# Editing a minibinder against a GreA/GreB domain

Our target is the C-terminal domain of a bacterial GreA/GreB transcription elongation factor.

Target sequence: MESLNKALVLAHIQKTLDEELAVLTRGARASFAAATDPDSRAENKYDTRTLEASYVARGQAQRVQELQSAIHLFQALTQETSSSPSIQLGSFILLDEDQYYFMGPGAGGTEITLDGKEILVITPASPLGKKLMGKRVGDRVEHRPGMGFRITLVE

Starting minibinder: PSSEEERLEIAMNALRILFIVGIQEDGSGDSEKDKEEFESFFEKVKEYYPGNDEVEDFLKEFLNLL

The structures are predictions, and every verdict on binding is computed from them rather than measured.

## 1. Positions 14, 17, 21 and 48

We begin with four binder edits: alanine 14 to isoleucine, isoleucine 17 to valine, valine 21 to isoleucine and tyrosine 48 to leucine. The first three residues meet target side chains including Phe32, Val64 and Leu21, respectively, while Tyr48 hydrogen-bonds to the target's Thr36 backbone.

The calculation disfavors this candidate. No reliable pose emerges, and we cannot single out a cause.

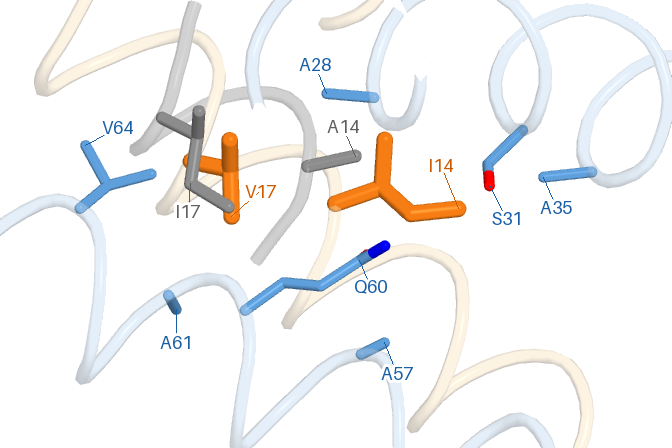
Isoleucine 17 to valine and alanine 14 to isoleucine, with old side chains gray, new ones orange, and target residues including Ala28 and Val64 blue. These views use one predicted model apiece and draw its polar contacts as dashes; the text goes by what most predictions agree on, which may be fewer bonds.

## 2. Position 6

Now take glutamate 6 to serine. The glutamate only grazes the target's Ser54 and Arg58.

The edit is predicted to be deleterious, and the binder's placement becomes uncertain. Such light contacts explain little, though attraction to the arginine may matter.

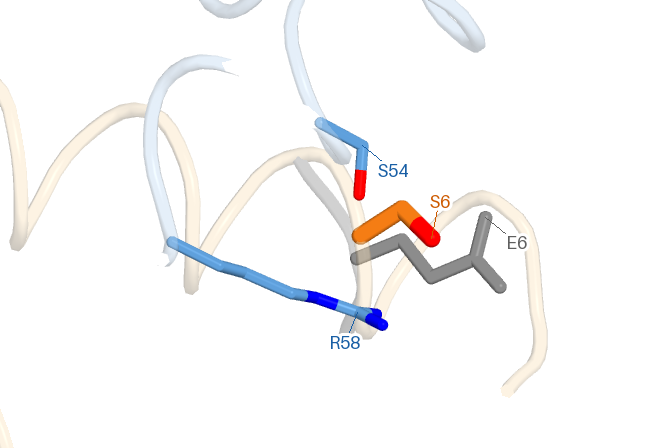
Glutamate 6 to serine, overlaid on the earlier pose, with target Ser54 and Arg58.

## 3. Position 17

Here we change isoleucine 17 to tyrosine. Ile17 rests against target Ala28, Gln60, Ala61 and Val64.

This candidate is disfavored by the calculation and has no dependable pose. Perhaps the patch suits isoleucine's shape better than a long aromatic side chain.

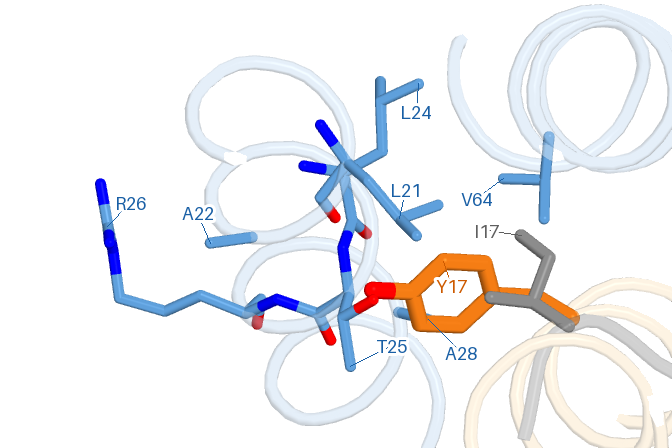
Isoleucine 17 to tyrosine, overlaid on the earlier pose, with target residues including Leu21, Ala28 and Val64.

## 4. Position 13

Consider asparagine 13 to aspartate, at a residue lying against target Ala57.

The calculation favors it, so this becomes the working design. Asp13 only brushes target Ala57, Arg58 and Gly59, while binder Ile20 picks up target Ala61. A negative charge near Arg58 plausibly helps, although no salt bridge appears.

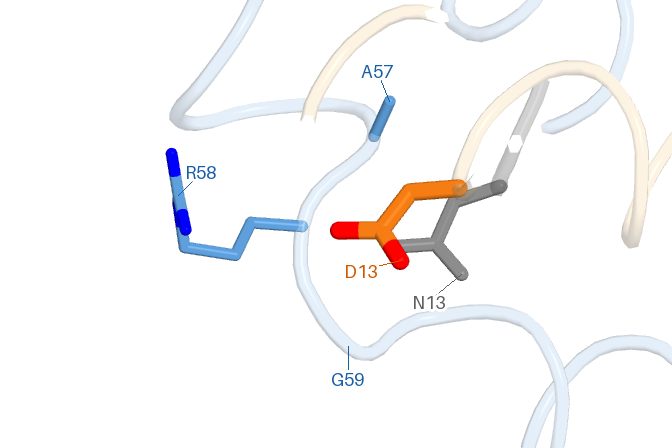
Asparagine 13 to aspartate, with target Ala57, Arg58 and Gly59.

## 5. Positions 18 and 48

This candidate pairs leucine 18 to alanine with tyrosine 48 to phenylalanine. Leu18 skims target Thr25, Ala28 and Arg29, and Tyr48 leans on target Thr36.

Together they are predicted to be strongly deleterious. Without a trustworthy pose, we cannot say whether the lost bulk or the lost hydroxyl matters more.

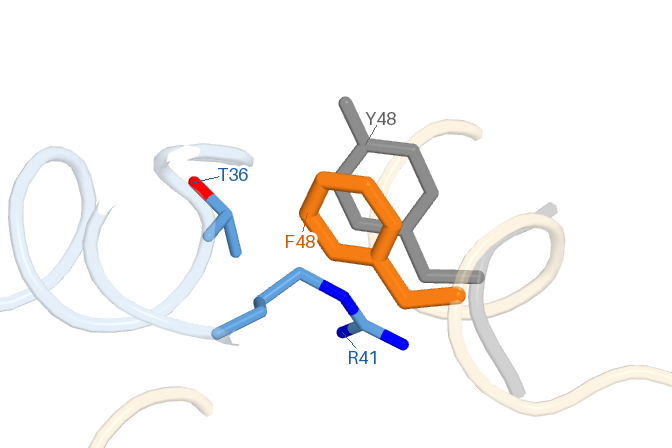
Tyrosine 48 to phenylalanine, overlaid on the earlier pose, with target Thr36 and Arg41.

## 6. Positions 44 and 48

Next come lysine 44 to arginine and tyrosine 48 to arginine. These second-helix residues touch target Phe32 and Thr36, respectively.

The pair is strongly favored by the calculation and joins the working design. Arg44 keeps the Phe32 contact and hydrogen-bonds to Thr36. Arg48 hydrogen-bonds to target Ser40 and the Asp37 backbone, despite the like charge of target Arg41 nearby. Arginine's reach and multiple donors probably suit this helix end and loop, but neither edit earns the credit alone.

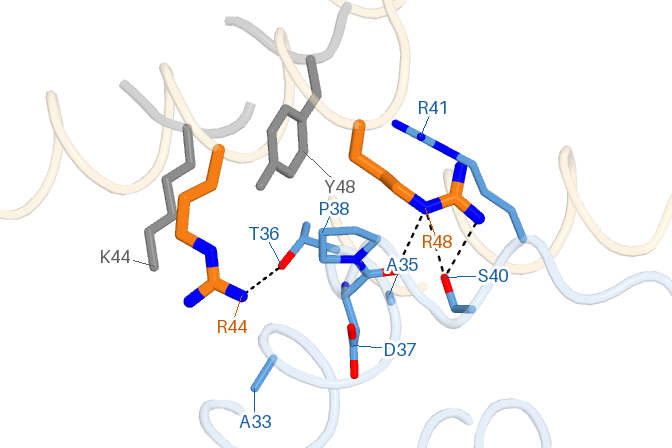
Tyrosine 48 to arginine and lysine 44 to arginine, with target residues including Thr36, Asp37, Ser40 and Arg41.

## 7. Position 41

What about phenylalanine 41 to asparagine? The binder's ring sits against target Phe32.

The prediction is deleterious. Asn41 still reaches Phe32, but a small amide probably covers that greasy ring less well.

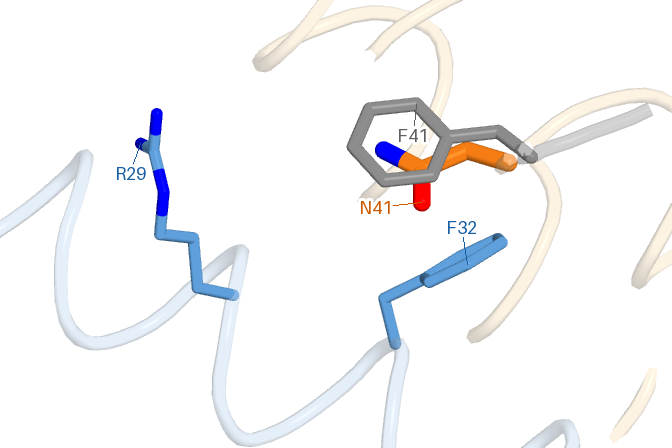
Phenylalanine 41 to asparagine, with target Arg29 and Phe32.

## 8. Positions 10, 13, 20 and 45

We now combine isoleucine 10 to asparagine, aspartate 13 to glutamate, isoleucine 20 to serine and valine 45 to phenylalanine. On the target, Ile10 touches Ser31, Ala35 and Ser54; Asp13 grazes the Arg58 area; Ile20 meets Ala61 and Gln65; and Val45 meets Phe32.

The set is predicted to be beneficial, and all four enter the working design. The pose shifts: Asn10 hydrogen-bonds to target Ser54 and Arg58, Glu13 lies along Arg58, Phe45 contacts Thr36, and Ser20 has no lasting partner. Better polar matching may contribute, though the edits cannot be separated.

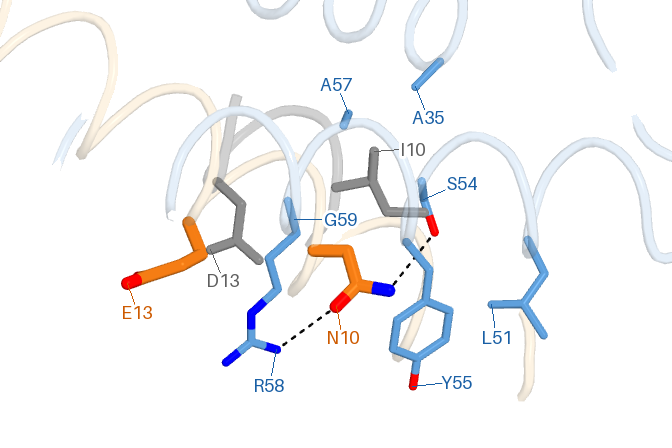
Isoleucine 10 to asparagine and aspartate 13 to glutamate, with target residues including Ser54, Tyr55 and Arg58.

## 9. Positions 39 and 41

Take glutamate 39 to methionine with phenylalanine 41 to aspartate. Glu39 has no regular target partner, while Phe41 now touches target Arg29 and Phe32.

The calculation disfavors the pair. Met39 stays unengaged, and Asp41 forms a salt bridge with Arg29, but binder Ala14 and Leu18 lose Phe32. As with asparagine, giving up the ring is the likely cost.

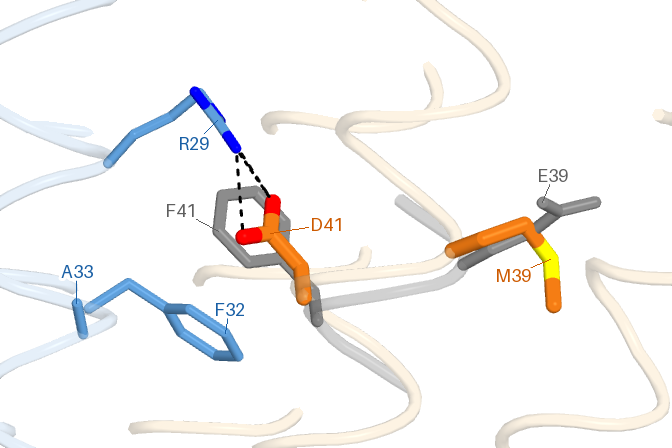
Phenylalanine 41 to aspartate and glutamate 39 to methionine, with target Arg29, Phe32 and Ala33.

## 10. Position 1

At the binder's tip, proline 1 to serine replaces a residue without steady target contact.

It is predicted to be neutral, presumably because serine finds no partner either. We keep proline.

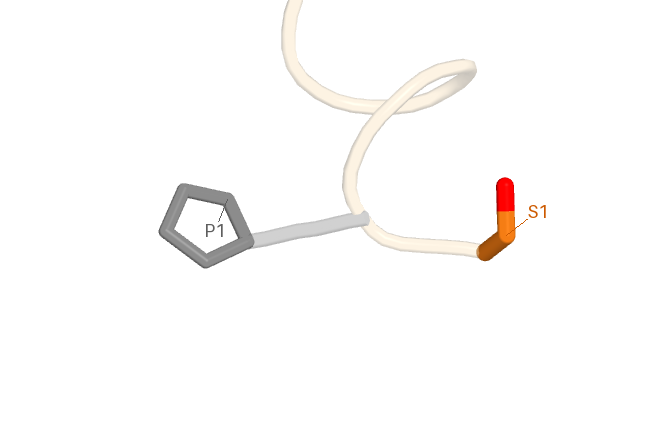
Proline 1 to serine, with the old binder overlaid on the new pose and no target residue close enough to draw.

## 11. Position 34

Aspartate 34 to lysine alters a residue that forms a salt bridge with target Arg29.

This edit is heavily disfavored by the calculation. Lys34 makes no stable contact, and binder Phe38 also leaves Arg29. The reversed charge likely turns attraction into repulsion.

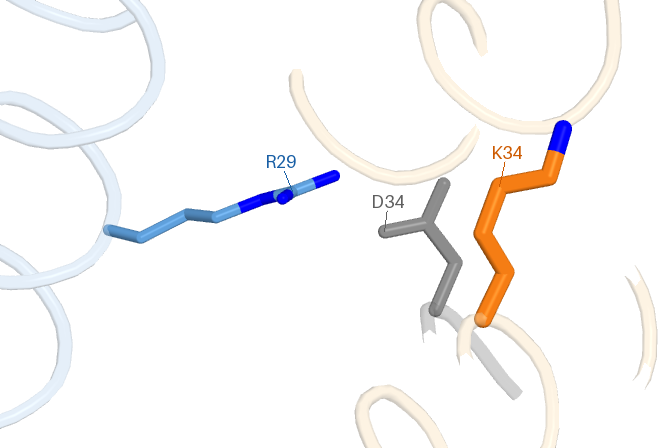
Aspartate 34 to lysine, with target Arg29.

## 12. Positions 34 and 37

Now we try aspartate 34 to asparagine and glutamate 37 to serine. Both acids pair with target Arg29.

The predicted effect is strongly deleterious. Ser37 manages a hydrogen bond to Arg29, but Asn34 disengages. Neutral polar groups seem poor substitutes for the salt bridges.

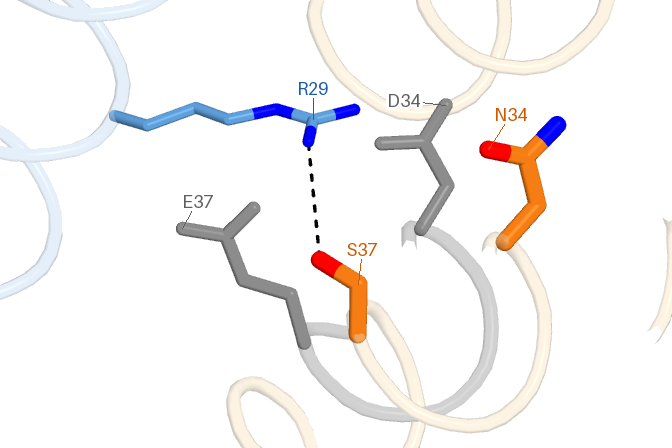
Glutamate 37 to serine and aspartate 34 to asparagine, with target Arg29.

## 13. Position 4

Glutamate 4 to arginine reverses another charge. Glu4 originally paired with target Arg41 but has no steady contact in the working design.

The calculation is indifferent, and Glu4 stays. Arg4 also goes unpartnered, which probably explains why this reversal is tolerated.

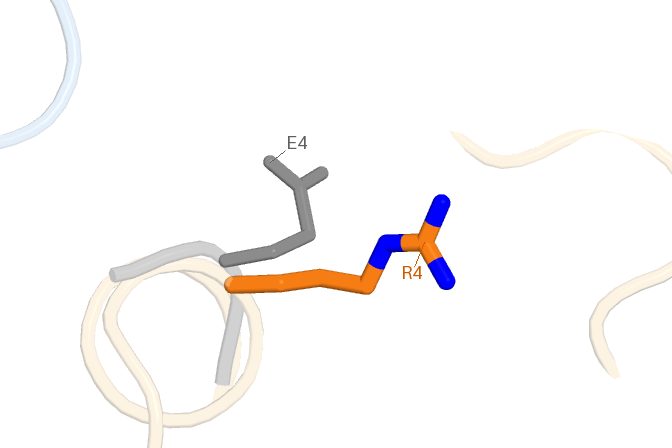
Glutamate 4 to arginine, with no target residue close enough to draw.

## 14. Positions 7, 13, 18 and 48

Here we have arginine 7 to glutamine, glutamate 13 to leucine, leucine 18 to proline and arginine 48 to glutamine. On the target, Arg7 hydrogen-bonds to Thr50, Glu13 touches Arg58, Leu18 nestles among Ala28, Arg29, Phe32 and Ala61, and Arg48 hydrogen-bonds to the Ser40 backbone.

The calculation strongly disfavors this candidate and cannot place it reliably. A helix-breaking proline is one suspect, but the polar losses could also matter.

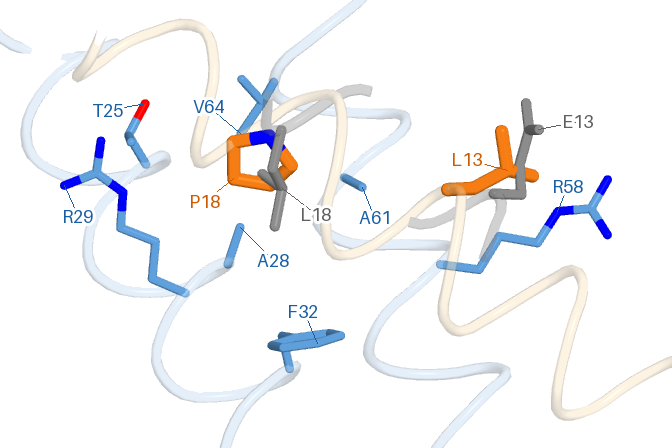
Leucine 18 to proline and glutamate 13 to leucine, with target residues including Arg29, Phe32 and Arg58.

## 15. Positions 15 and 45

We pair leucine 15 to glutamine with phenylalanine 45 to threonine. Leu15 contacts target Phe32, and Phe45 contacts target Thr36.

These edits are predicted to be highly deleterious, leaving no credible pose. Losing hydrophobic surface may weaken the interface, the binder's own core, or both.

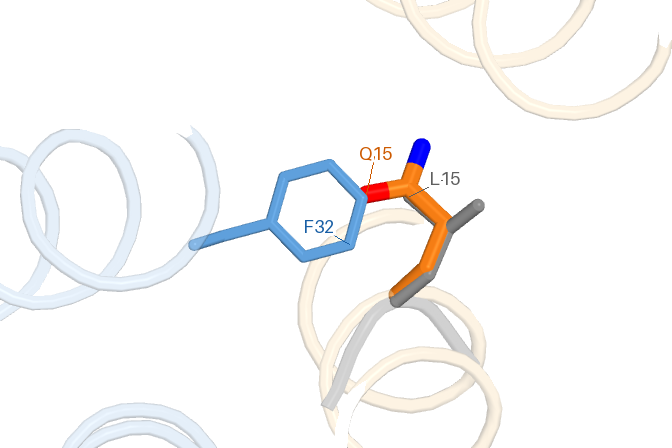
Leucine 15 to glutamine, with target Phe32.

## 16. Positions 21, 25, 38 and 47

This candidate carries valine 21 to phenylalanine, glutamate 25 to asparagine, phenylalanine 38 to glycine and glutamate 47 to serine. On the target, Val21 meets Val64 and Gln68, Glu25 grazes Gln68, Phe38 touches Arg29, and Glu47 touches Pro38.

It is sharply disfavored by the calculation. Phe21 keeps valine's partners, Asn25 and Gly38 have none, and Ser47 only brushes Pro38. Glycine may both uncover Arg29 and loosen the binder's helix, though its role is not isolated.

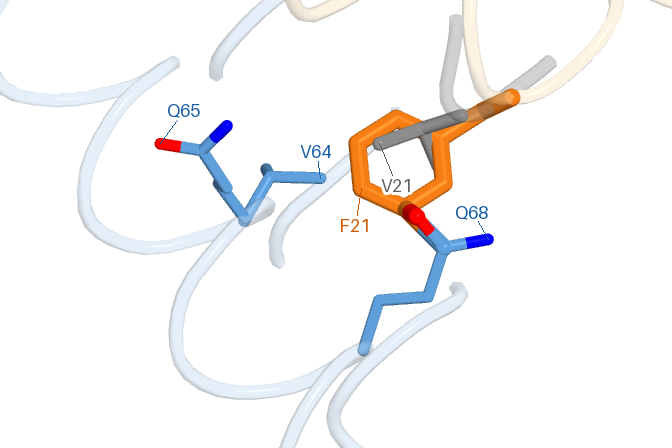
Valine 21 to phenylalanine, with target Val64, Gln65 and Gln68.

## 17. Position 34

With aspartate 34 to glutamate, we return to the salt bridge with target Arg29.

The edit is predicted to be neutral, so aspartate stays. Glu34 preserves the bridge. Alongside the lysine and asparagine results, this suggests that charge matters more here than length.

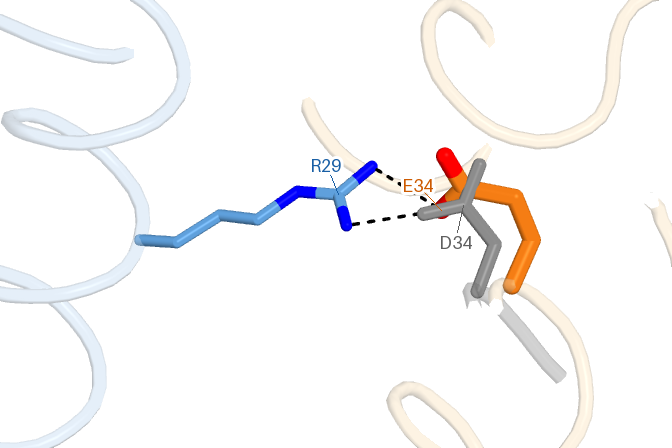
Aspartate 34 to glutamate, with target Arg29.

## 18. Positions 10, 21, 37 and 41

Consider asparagine 10 to glutamate, valine 21 to tyrosine, glutamate 37 to glutamine and phenylalanine 41 to histidine. On the target, Asn10 hydrogen-bonds to Ser54 and Arg58, Val21 meets Val64 and Gln68, Glu37 pairs with Arg29, and Phe41 covers Arg29 and Phe32.

The calculation comes down heavily against this set, and no convincing pose remains. Disturbing both sides of the interface probably adds up, but we cannot apportion the loss.

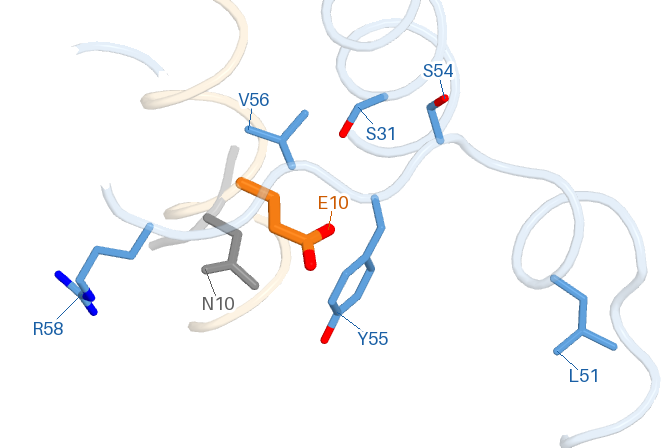
Asparagine 10 to glutamate, with target residues including Ser54, Tyr55 and Arg58.

## What this target wants

The best design is candidate 8, which has a confidently predicted interface and is strongly favored over the start. It carries Asn10, Glu13, Ser20, Arg44, Phe45 and Arg48.

Its sequence: PSSEEERLENAMEALRILFSVGIQEDGSGDSEKDKEEFESFFERFKERYPGNDEVEDFLKEFLNLL

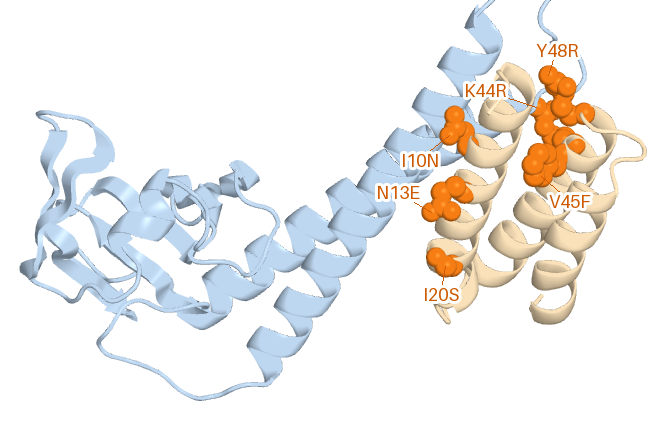
The whole final complex, with the target pale blue, the binder pale orange, and side chains that differ from the start as orange spheres.

The predictions favor acids at binder positions 34 and 37, facing target Arg29, with either acid serving at 34. They also favor hydrophobic cover around target Arg29 and Phe32, most clearly from binder Phe41, supported by Leu15, Leu18 and Phe38. Binder Ile17 and Val21 supply aliphatic contact along the target's other contacted helix.

Polar groups complete the modelled interface. Binder Glu6, Arg7, Asn10 and Glu13 meet the target from Thr50 to Arg58, while binder Arg44 and Arg48, with Phe45, engage it from Ala33 to Ser40. Much of this evidence comes from combined edits.

Binder positions 1 and 4 appear tolerant. The predictions argue against removing the negative charges facing Arg29, serine at 6, tyrosine at 17, small polar residues at 41 and, more tentatively, proline or glycine within the binder's helices.